Redesigning a nanobody against UPF0102 protein DCR49_06690, round by round

The target is UPF0102 protein DCR49_06690 from a Delongbacteria bacterium; the sequence may be one domain of it.

Target sequence: MVTSKTDNKKTGNMGEDIAAQFLEDKGFRIIQRNFRYSTFGEIDIIAKQNEYLVFIEVKTYKTEEFGEPFLLVNRKKQEKIRKLAQIFMLQKKITDIDCRFDVIGIKIGKGDLGNLINHIDNAF

Starting nanobody, with residues numbered sequentially along the chain: QVQLVESGGGLVQPGGSLRLSCAASGFTFSDYDMNWYRQVPGQGLEWVTSILPQGLTIYADSVKGRFTVSRDNPKSTVSLQMNSLKPEDTGVYYCMAELDPDRGLKHWGQGTQVTVSS

Predicted starting complex, target first:
């Protein structure tokens, strides 16, 4: 049985691109995308807004299952993202900046339909 | 000039413990992340744990709670305390330092064998 991993990755890449553009349109400065540390995990987008260093998890939808529970990040994932943020800041020697963790949900539009974007500041 | 030398491997029964050590030379040890990897039979190279210069430790899920990495910057050594060992922990354990992450420059030791078998 062929998995849909390729389709999911392609959709995820599109969602991340949409999220990055959305953030830039809101005045964020993208610092880095797809920050990884070995096989421990990955942060989708790292950006700066005003005096905040913002770590963003992007969630992309293919269906109408778009709601609050889907946008929640479970505790284990939250812990990984927090640890990855610490690693990023230590590796880049970043100090004296407040951190924030956001979630962006993207529902990709079809044809002439626009994308639906839900941005939750300080999601965790 | 850069050298990493692992030691402390051996044969141990399931549930036992071993302590690995890696002696580093040829670079400013206190400036760099230190890493443990392992080559498990029939698998590729697997990341086990890392410790950053400031002491932050990160573990693979498969070893979290059982393994503890530490470093001694004055002695230029990194250690791996392995407790509650399982047969699946069997493999060759390597110490690694990435001295230029932007260029992907990695230095590896020769490895030390850990065998967990009854």
């Amino acid at each position: 049985m062929v998995t849909s991993k390729t389709d999911n990755k392609k959709t995820g890449n599109m969602g991340e691109d949409i999220a990055a553009q959305f953030l830039e349109d809101k005045g964020f400065r993208i610092i880095q995308r797809n920050f990884r540390y070995s096989t421990f995990g990955e942060i989708d987008i790292i950006a700066k807004q005003n005096e905040y260093l913002v770590f963003i998890e992007v969630k992309t939808y293919k269906t109408e299952e778009f709601g609050e529970p889907f946008l929640l990040v479970n505790r284990k994932k939250q812990e990984k993202i927090r640890k990855l943020a610490q690693i990023f800041m230590l590796q880049k020697k970043i100090t004296d900046i407040d951190c924030r963790f956001d979630v962006i949900g993207i529902k990709i539009g079809k044809g002439d339909l626009g994308n639906l974007i839900n941005h939750i500041d300080n999601a965790f | 000039q850069v050298q990493l030398v692992e030691s402390g491997g051996g044969l141990v029964q399931p549930g036992g413990s071993l302590r690995l050590s890696c002696a580093a030379s040829g670079f400013t040890f206190s400036d760099y992340d230190m890493n443990w990897y392992r080559q498990v039979p029939g698998q590729g190279l697997e990341w086990v744990t890392s410790i950053l210069p400031q002491g932050l430790t990160i573990y693979a899920d498969s070893v979290k709670g059982r393994f503890t990495v530490s470093r001694d910057n004055p002695k230029s050594t990194v250690s791996l305390q392995m407790n509650s060992l399982k047969p699946e922990d069997t493999g060759v354990y390597y110490c690694m330092a990435e001295l230029d992450p932007d260029r992907g420059l990695k230095h590896w030791g020769q490895g030390t064998q850990v065998t967990v078998s009854s």

All structures and binding outcomes described here are computed by models; none has been measured in a laboratory.

Round 1. The parent is the starting design, and the substitution is Ser50 to Thr in CDR2. Ser50 is a small residue resting against the target's Tyr37. The variant ranks far worse, so the parent stays. The model finds no dependable placement for Thr50, which leaves no new contacts to read. Thr is only slightly larger than Ser, and chemistry this similar does not explain so large a drop.

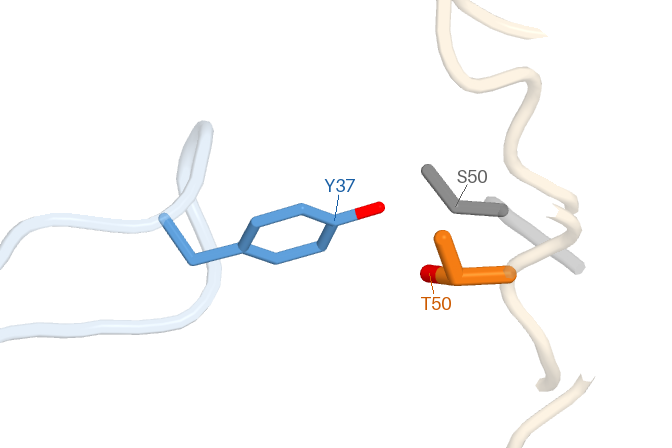
Ser50 to Thr beside the target's Tyr37, with the old side chain in gray, the new one in orange and the target in blue. In every panel, a dashed line is a polar contact in that particular model; the description keeps to bonds found in a majority of the models.

Round 2. The same CDR2 position changes again, this time Ser50 to Asn, on the unchanged parent. The contact at stake is again the one with the target's Tyr37. By the model, this variant is much less likely to bind, and it is dropped. Asn50 has no reliable pose either. Asn is bulkier than Ser and carries a polar amide, which may sit poorly against the tyrosine.

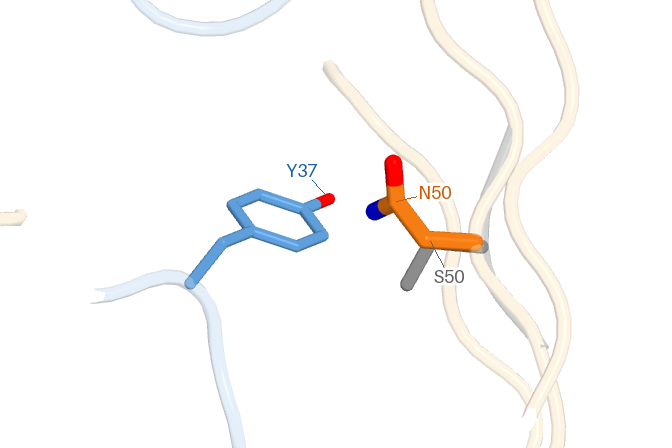
Ser50 to Asn, laid onto the earlier design's pose, near the target's Tyr37.

Round 3. Two CDR2 substitutions arrive together: Ser50 to Thr and Leu56 to Met. In the parent, Ser50 meets the target's Tyr37, while Leu56 lies across a helix, against the target's Lys83, Gln86, Ile87 and Leu90. The pair ranks far worse, and the starting design remains the parent. Neither new residue is placed with confidence. Met is nonpolar like Leu, so the loss is hard to pin on its chemistry, and the pair cannot show how Met56 would behave alone.

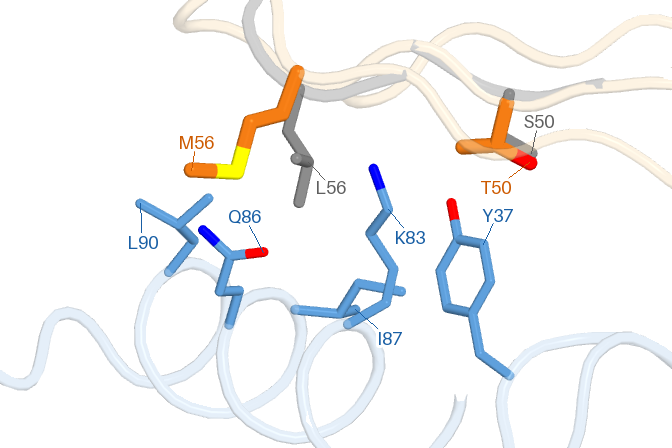
Ser50 to Thr and Leu56 to Met, laid onto the earlier design's pose, with the target's Tyr37, Lys83, Gln86, Ile87 and Leu90.

Round 4. Here Leu56 to Asp is combined with Thr57 to Tyr, both in CDR2. Leu56 covers the target's Lys83, Gln86, Ile87 and Leu90, and the backbone of Thr57 hydrogen-bonds to the target's Lys83. Predicted binding is badly impaired, and neither substitution is kept. No trustworthy contacts emerge for Asp56 or Tyr57. A likely contributor is the charged Asp replacing a nonpolar side chain near Ile87 and Leu90, though the much larger Tyr57 could matter as well.

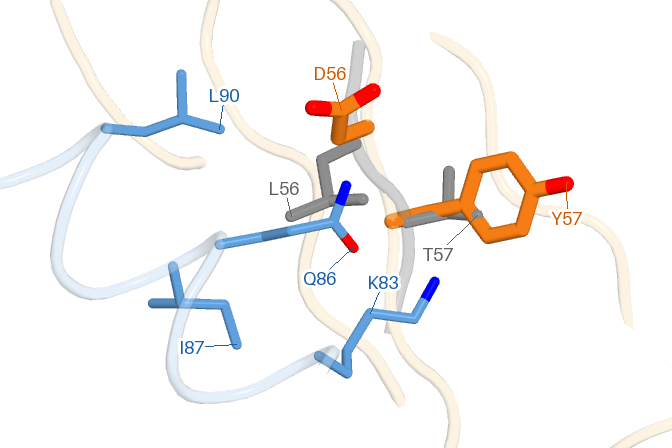
Leu56 to Asp and Thr57 to Tyr, laid onto the earlier design's pose, with the target's Lys83, Gln86, Ile87 and Leu90.

Round 5. Two nonpolar CDR2 residues are exchanged for nonpolar relatives: Leu52 to Ile and Ile58 to Val. Leu52 contacts the target's Ile87 and Leu90; Ile58 contacts the target's Tyr37, Phe40, Lys83 and Ile87. The variant ranks worse, and the parent is retained. Ile52 now reaches the target's Tyr37 and Leu90, and Val58 keeps Tyr37, Phe40 and Lys83, but both lose Ile87. The nanobody's Trp47 gains a contact with the target's Thr39. Reduced nonpolar cover over Ile87 is a plausible reason, shared between the two changes.

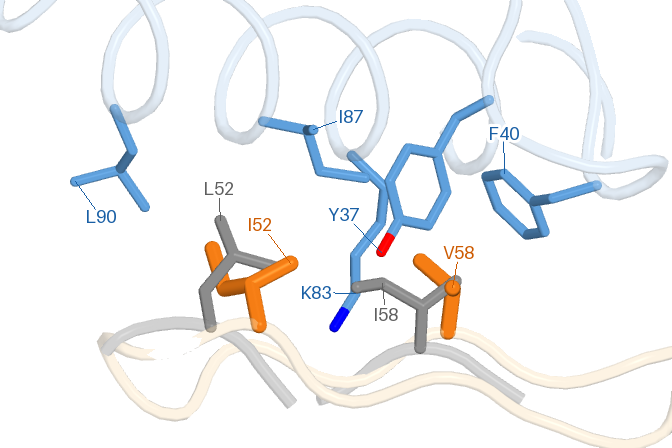
Leu52 to Ile and Ile58 to Val, with the target's Tyr37, Phe40, Lys83, Ile87 and Leu90.

Round 6. Leu52 to Phe is tried alone on the same parent. As before, Leu52 sits against the target's Ile87 and Leu90. The model ranks the result far worse, and Leu52 stays. Phe52 does not settle into a convincing pose. Phe is nonpolar too, so its larger aromatic ring, rather than its polarity, is the likelier problem.

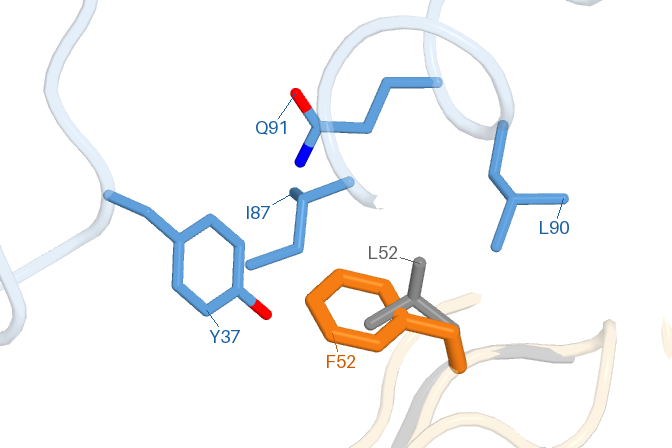
Leu52 to Phe, laid onto the earlier design's pose, with the target's Tyr37, Ile87, Leu90 and Gln91.

Round 7. The substitution is Thr57 to Glu in CDR2. What Thr57 offers the target is a hydrogen bond from its backbone to Lys83, not a side-chain contact. This variant ranks better and becomes the new parent, carrying Glu57. The backbone hydrogen bond remains, while Ile58 loses its contact with the target's Lys83. The contacts therefore do not explain the gain. Glu's negative charge may be favorable in a neighborhood that contains a lysine, but no salt bridge is modelled.

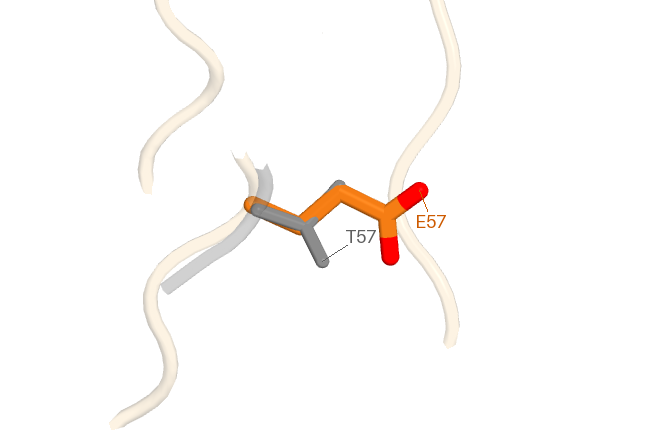
Thr57 to Glu, with no target residue close enough to be drawn.

Round 8. On the Glu57 parent, Asp33 to Leu in CDR1 is paired with Leu56 to Met in CDR2. Asp33 hydrogen-bonds to the target's Tyr37; Leu56 spans the target's Lys83, Gln86, Ile87 and Leu90. The pair is predicted to improve binding, and both substitutions are carried forward. Leu33 now lies against the target's Tyr37, Ile87 and Leu90, while Met56 keeps only Lys83 and Gln86. Around them, the nanobody's Asn35 gains a hydrogen bond to the target's Tyr37, and the nanobody's own Tyr37 gains one to the target's Ser38. Leu52 adds Gln86. In exchange, Ser50 loses Tyr37, Gln54 loses Leu90 and Ile58 loses Ile87. A nonpolar residue at 33 plausibly suits Ile87 and Leu90, but the round does not separate its effect from that of Met56.

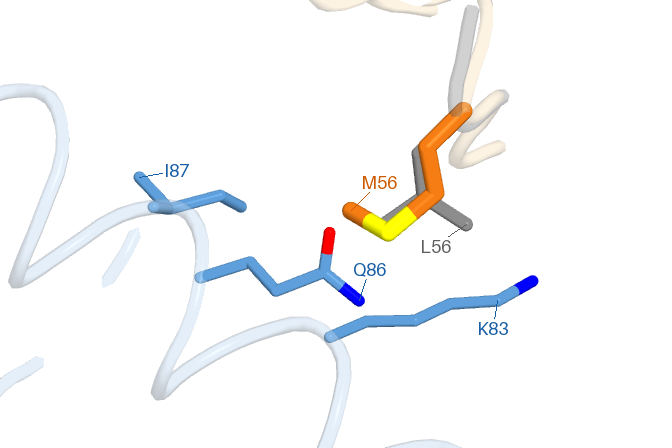
Leu56 to Met, with the old binder laid onto the new pose, near the target's Lys83, Gln86 and Ile87.

Round 9. Arg103 to Lys is a CDR3 substitution at a position with no lasting contact to the target. The variant ranks about level with the parent, so it is not adopted and Arg103 stays. Lys103 makes no lasting contact either. Both side chains are positively charged, and a near-neutral result fits a conservative exchange away from the interface.

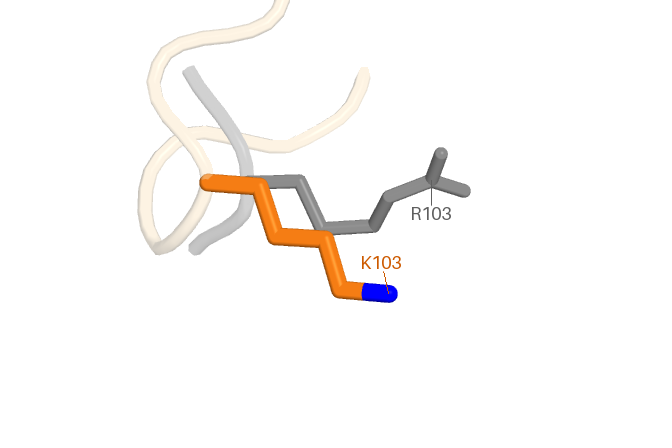
Arg103 to Lys, with no target residue close enough to be drawn.

Round 10. Four substitutions come at once: Ser50 to Thr, Glu57 to Thr and Tyr59 to Phe in CDR2, and Glu98 to Asp in CDR3. In this parent, Ser50 only grazes the target's Tyr37, Glu57 gives the backbone hydrogen bond to Lys83, and Tyr59 and Glu98 have marginal contact with the target's Phe40 and Gln91 respectively. The set ranks better, and all four become part of the parent. Thr50 now both hydrogen-bonds to the target's Tyr37 and rests against it. Thr57 preserves the backbone hydrogen bond, Phe59 still just reaches Phe40, and Asp98 has no lasting contact. The firmer hold on Tyr37 is a reasonable explanation, but no single substitution can claim the gain. Thr50 also appears here beside Leu33 and Met56, a different setting from rounds 1 and 3.

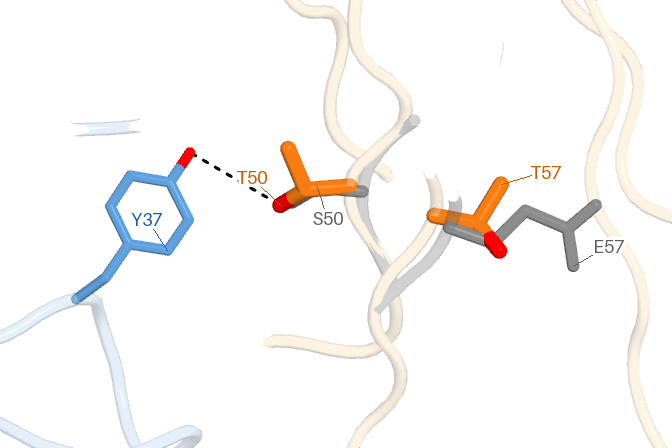
Ser50 to Thr and Glu57 to Thr, with the target's Tyr37.

Round 11. Thr50 to Trp joins Met56 to Thr, both in CDR2. Thr50 holds the target's Tyr37 by a hydrogen bond and by close contact, and Met56 covers the target's Lys83, Gln86 and Ile87. By the model, the pair is far less likely to bind, and the parent is unchanged. No dependable pose is found for either residue. Trp is much larger than Thr, while Thr offers less nonpolar surface than Met; either change could be responsible.

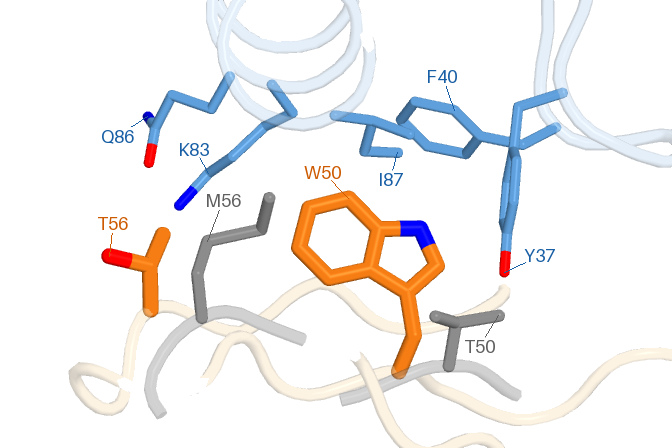
Thr50 to Trp and Met56 to Thr, with the target's Tyr37, Phe40, Lys83, Gln86 and Ile87.

Round 12. Pro53 to Thr is a single CDR2 substitution. Pro53 sits against the target's Leu90. The variant ranks worse, and Pro53 is kept. Thr53 still touches Leu90, so the contacts alone do not account for the decline. Thr's greater polarity may make it a poorer neighbor for leucine.

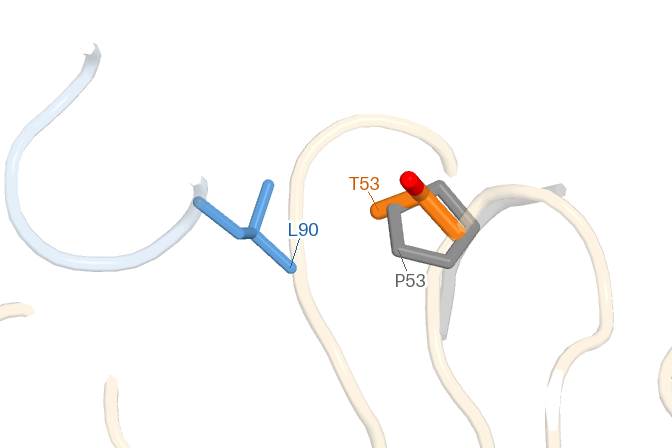
Pro53 to Thr beside the target's Leu90.

Round 13. Leu52 to Phe returns in the newer parent, accompanied by Phe59 to Leu. Leu52 now contacts the target's Gln86, Ile87 and Leu90, and Phe59 lightly meets Phe40. The pair is predicted to impair binding, and neither substitution is retained. Phe52 keeps Gln86 and Ile87 but loses Leu90, and Leu59 has no lasting contact. Met56 also loses Ile87, and the backbone hydrogen bond from Thr57 to Lys83 disappears. The bulk of Phe52 may disturb this patch, though Leu59 may contribute.

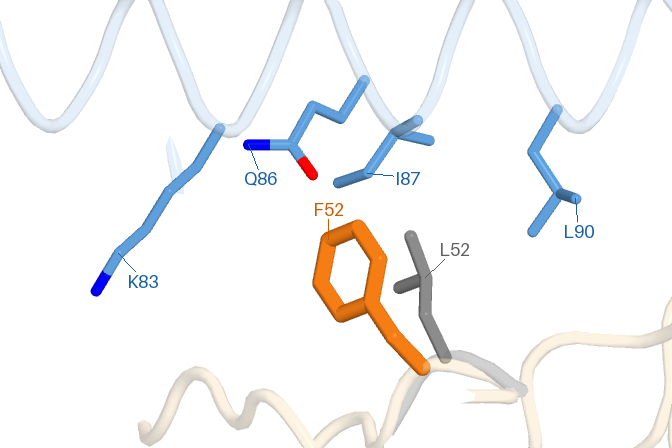
Leu52 to Phe, with the target's Lys83, Gln86, Ile87 and Leu90.

Round 14. Asn35 to Lys changes a CDR1 residue that hydrogen-bonds to the target's Tyr37. The result ranks far worse, and Asn35 stays. Lys35 has no reliable placement. A longer, positively charged side chain is probably a poor substitute for the neutral Asn here.

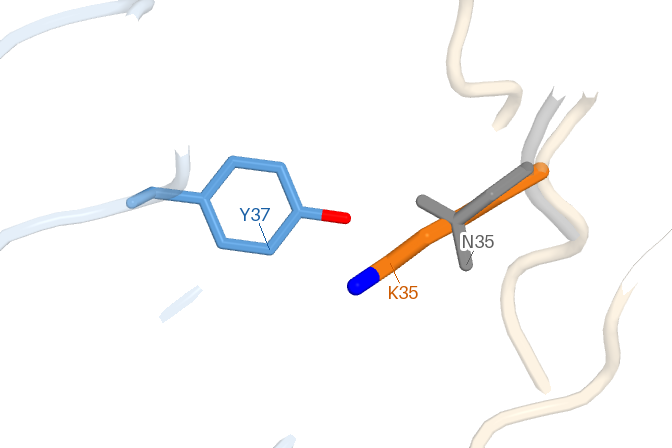
Asn35 to Lys near the target's Tyr37.

Round 15. The last substitution is Thr50 to Gln in CDR2, where Thr50 hydrogen-bonds to the target's Tyr37 and rests against it. Predicted binding drops sharply, and the parent is kept. Gln50 finds no convincing pose. Its larger polar side chain likely suits this position less well than the compact Thr.

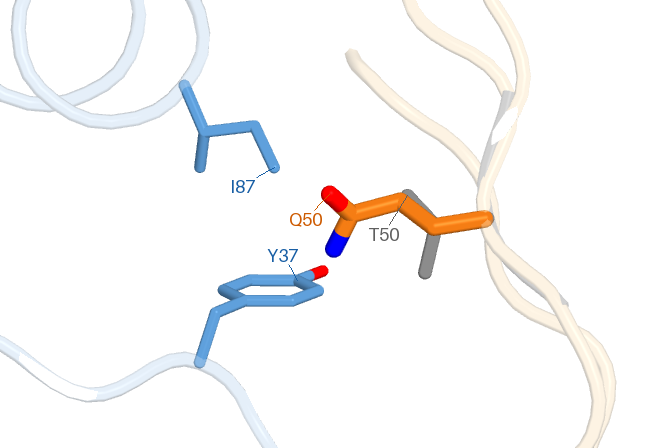
Thr50 to Gln, laid onto the earlier design's pose, with the target's Tyr37 and Ile87.

The best design overall is the one from round 10. It differs from the start by Leu33, Thr50, Met56, Phe59 and Asp98, while position 57 is back to Thr. It ranks far better than the starting design, and its modelled interface is confident.

Final nanobody: QVQLVESGGGLVQPGGSLRLSCAASGFTFSDYLMNWYRQVPGQGLEWVTTILPQGMTIFADSVKGRFTVSRDNPKSTVSLQMNSLKPEDTGVYYCMADLDPDRGLKHWGQGTQVTVSS

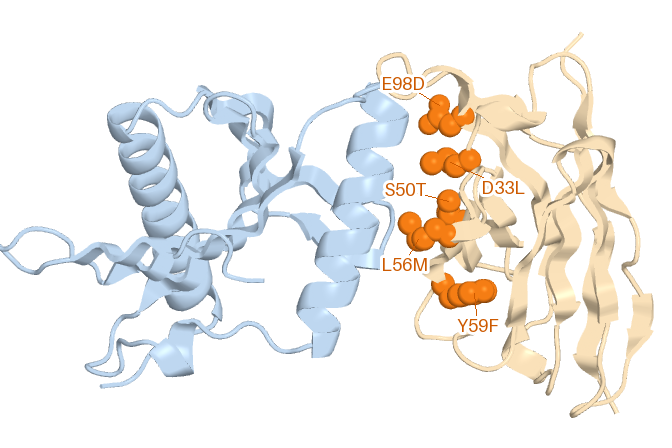
The whole final complex, with the target in pale blue, the nanobody in pale orange and the side chains that differ from the start as orange spheres.

What this target wants from a binder

The predictions favor nonpolar side chains over the target's Ile87 and Leu90. Leu52 is the clearest case: Phe ranks lower both alone and in a pair, and Ile ranks lower alongside Val58. Leu33 appears to suit the same patch, although it was tested only with Met56. Pro53 is preferred to Thr. At 56, Leu and Met both occur in favorable designs, while Asp and Thr appear only in pairs that rank far worse.

Around the target's Tyr37, the predictions favor compact, neutral residues that can hydrogen-bond. Asn35 should stay, and Lys there is best avoided. Position 50 is sensitive: Asn and Gln each rank far worse alone, as does Trp in a pair. Thr50 depends on its surroundings, ranking far worse in the starting design yet belonging to the best one.

At 57, the backbone hydrogen bond to the target's Lys83 survives with either Thr or Glu, so neither side chain is clearly required. The nanobody's Tyr37 and Trp47, which meet the target's Ser38, and CDR3's Pro101 and Asp102, which meet Gln91 and Lys92, also belong to the final interface. They were never varied, so keeping them is prudent rather than proven. Arg103, away from the contacts, seems to tolerate Lys.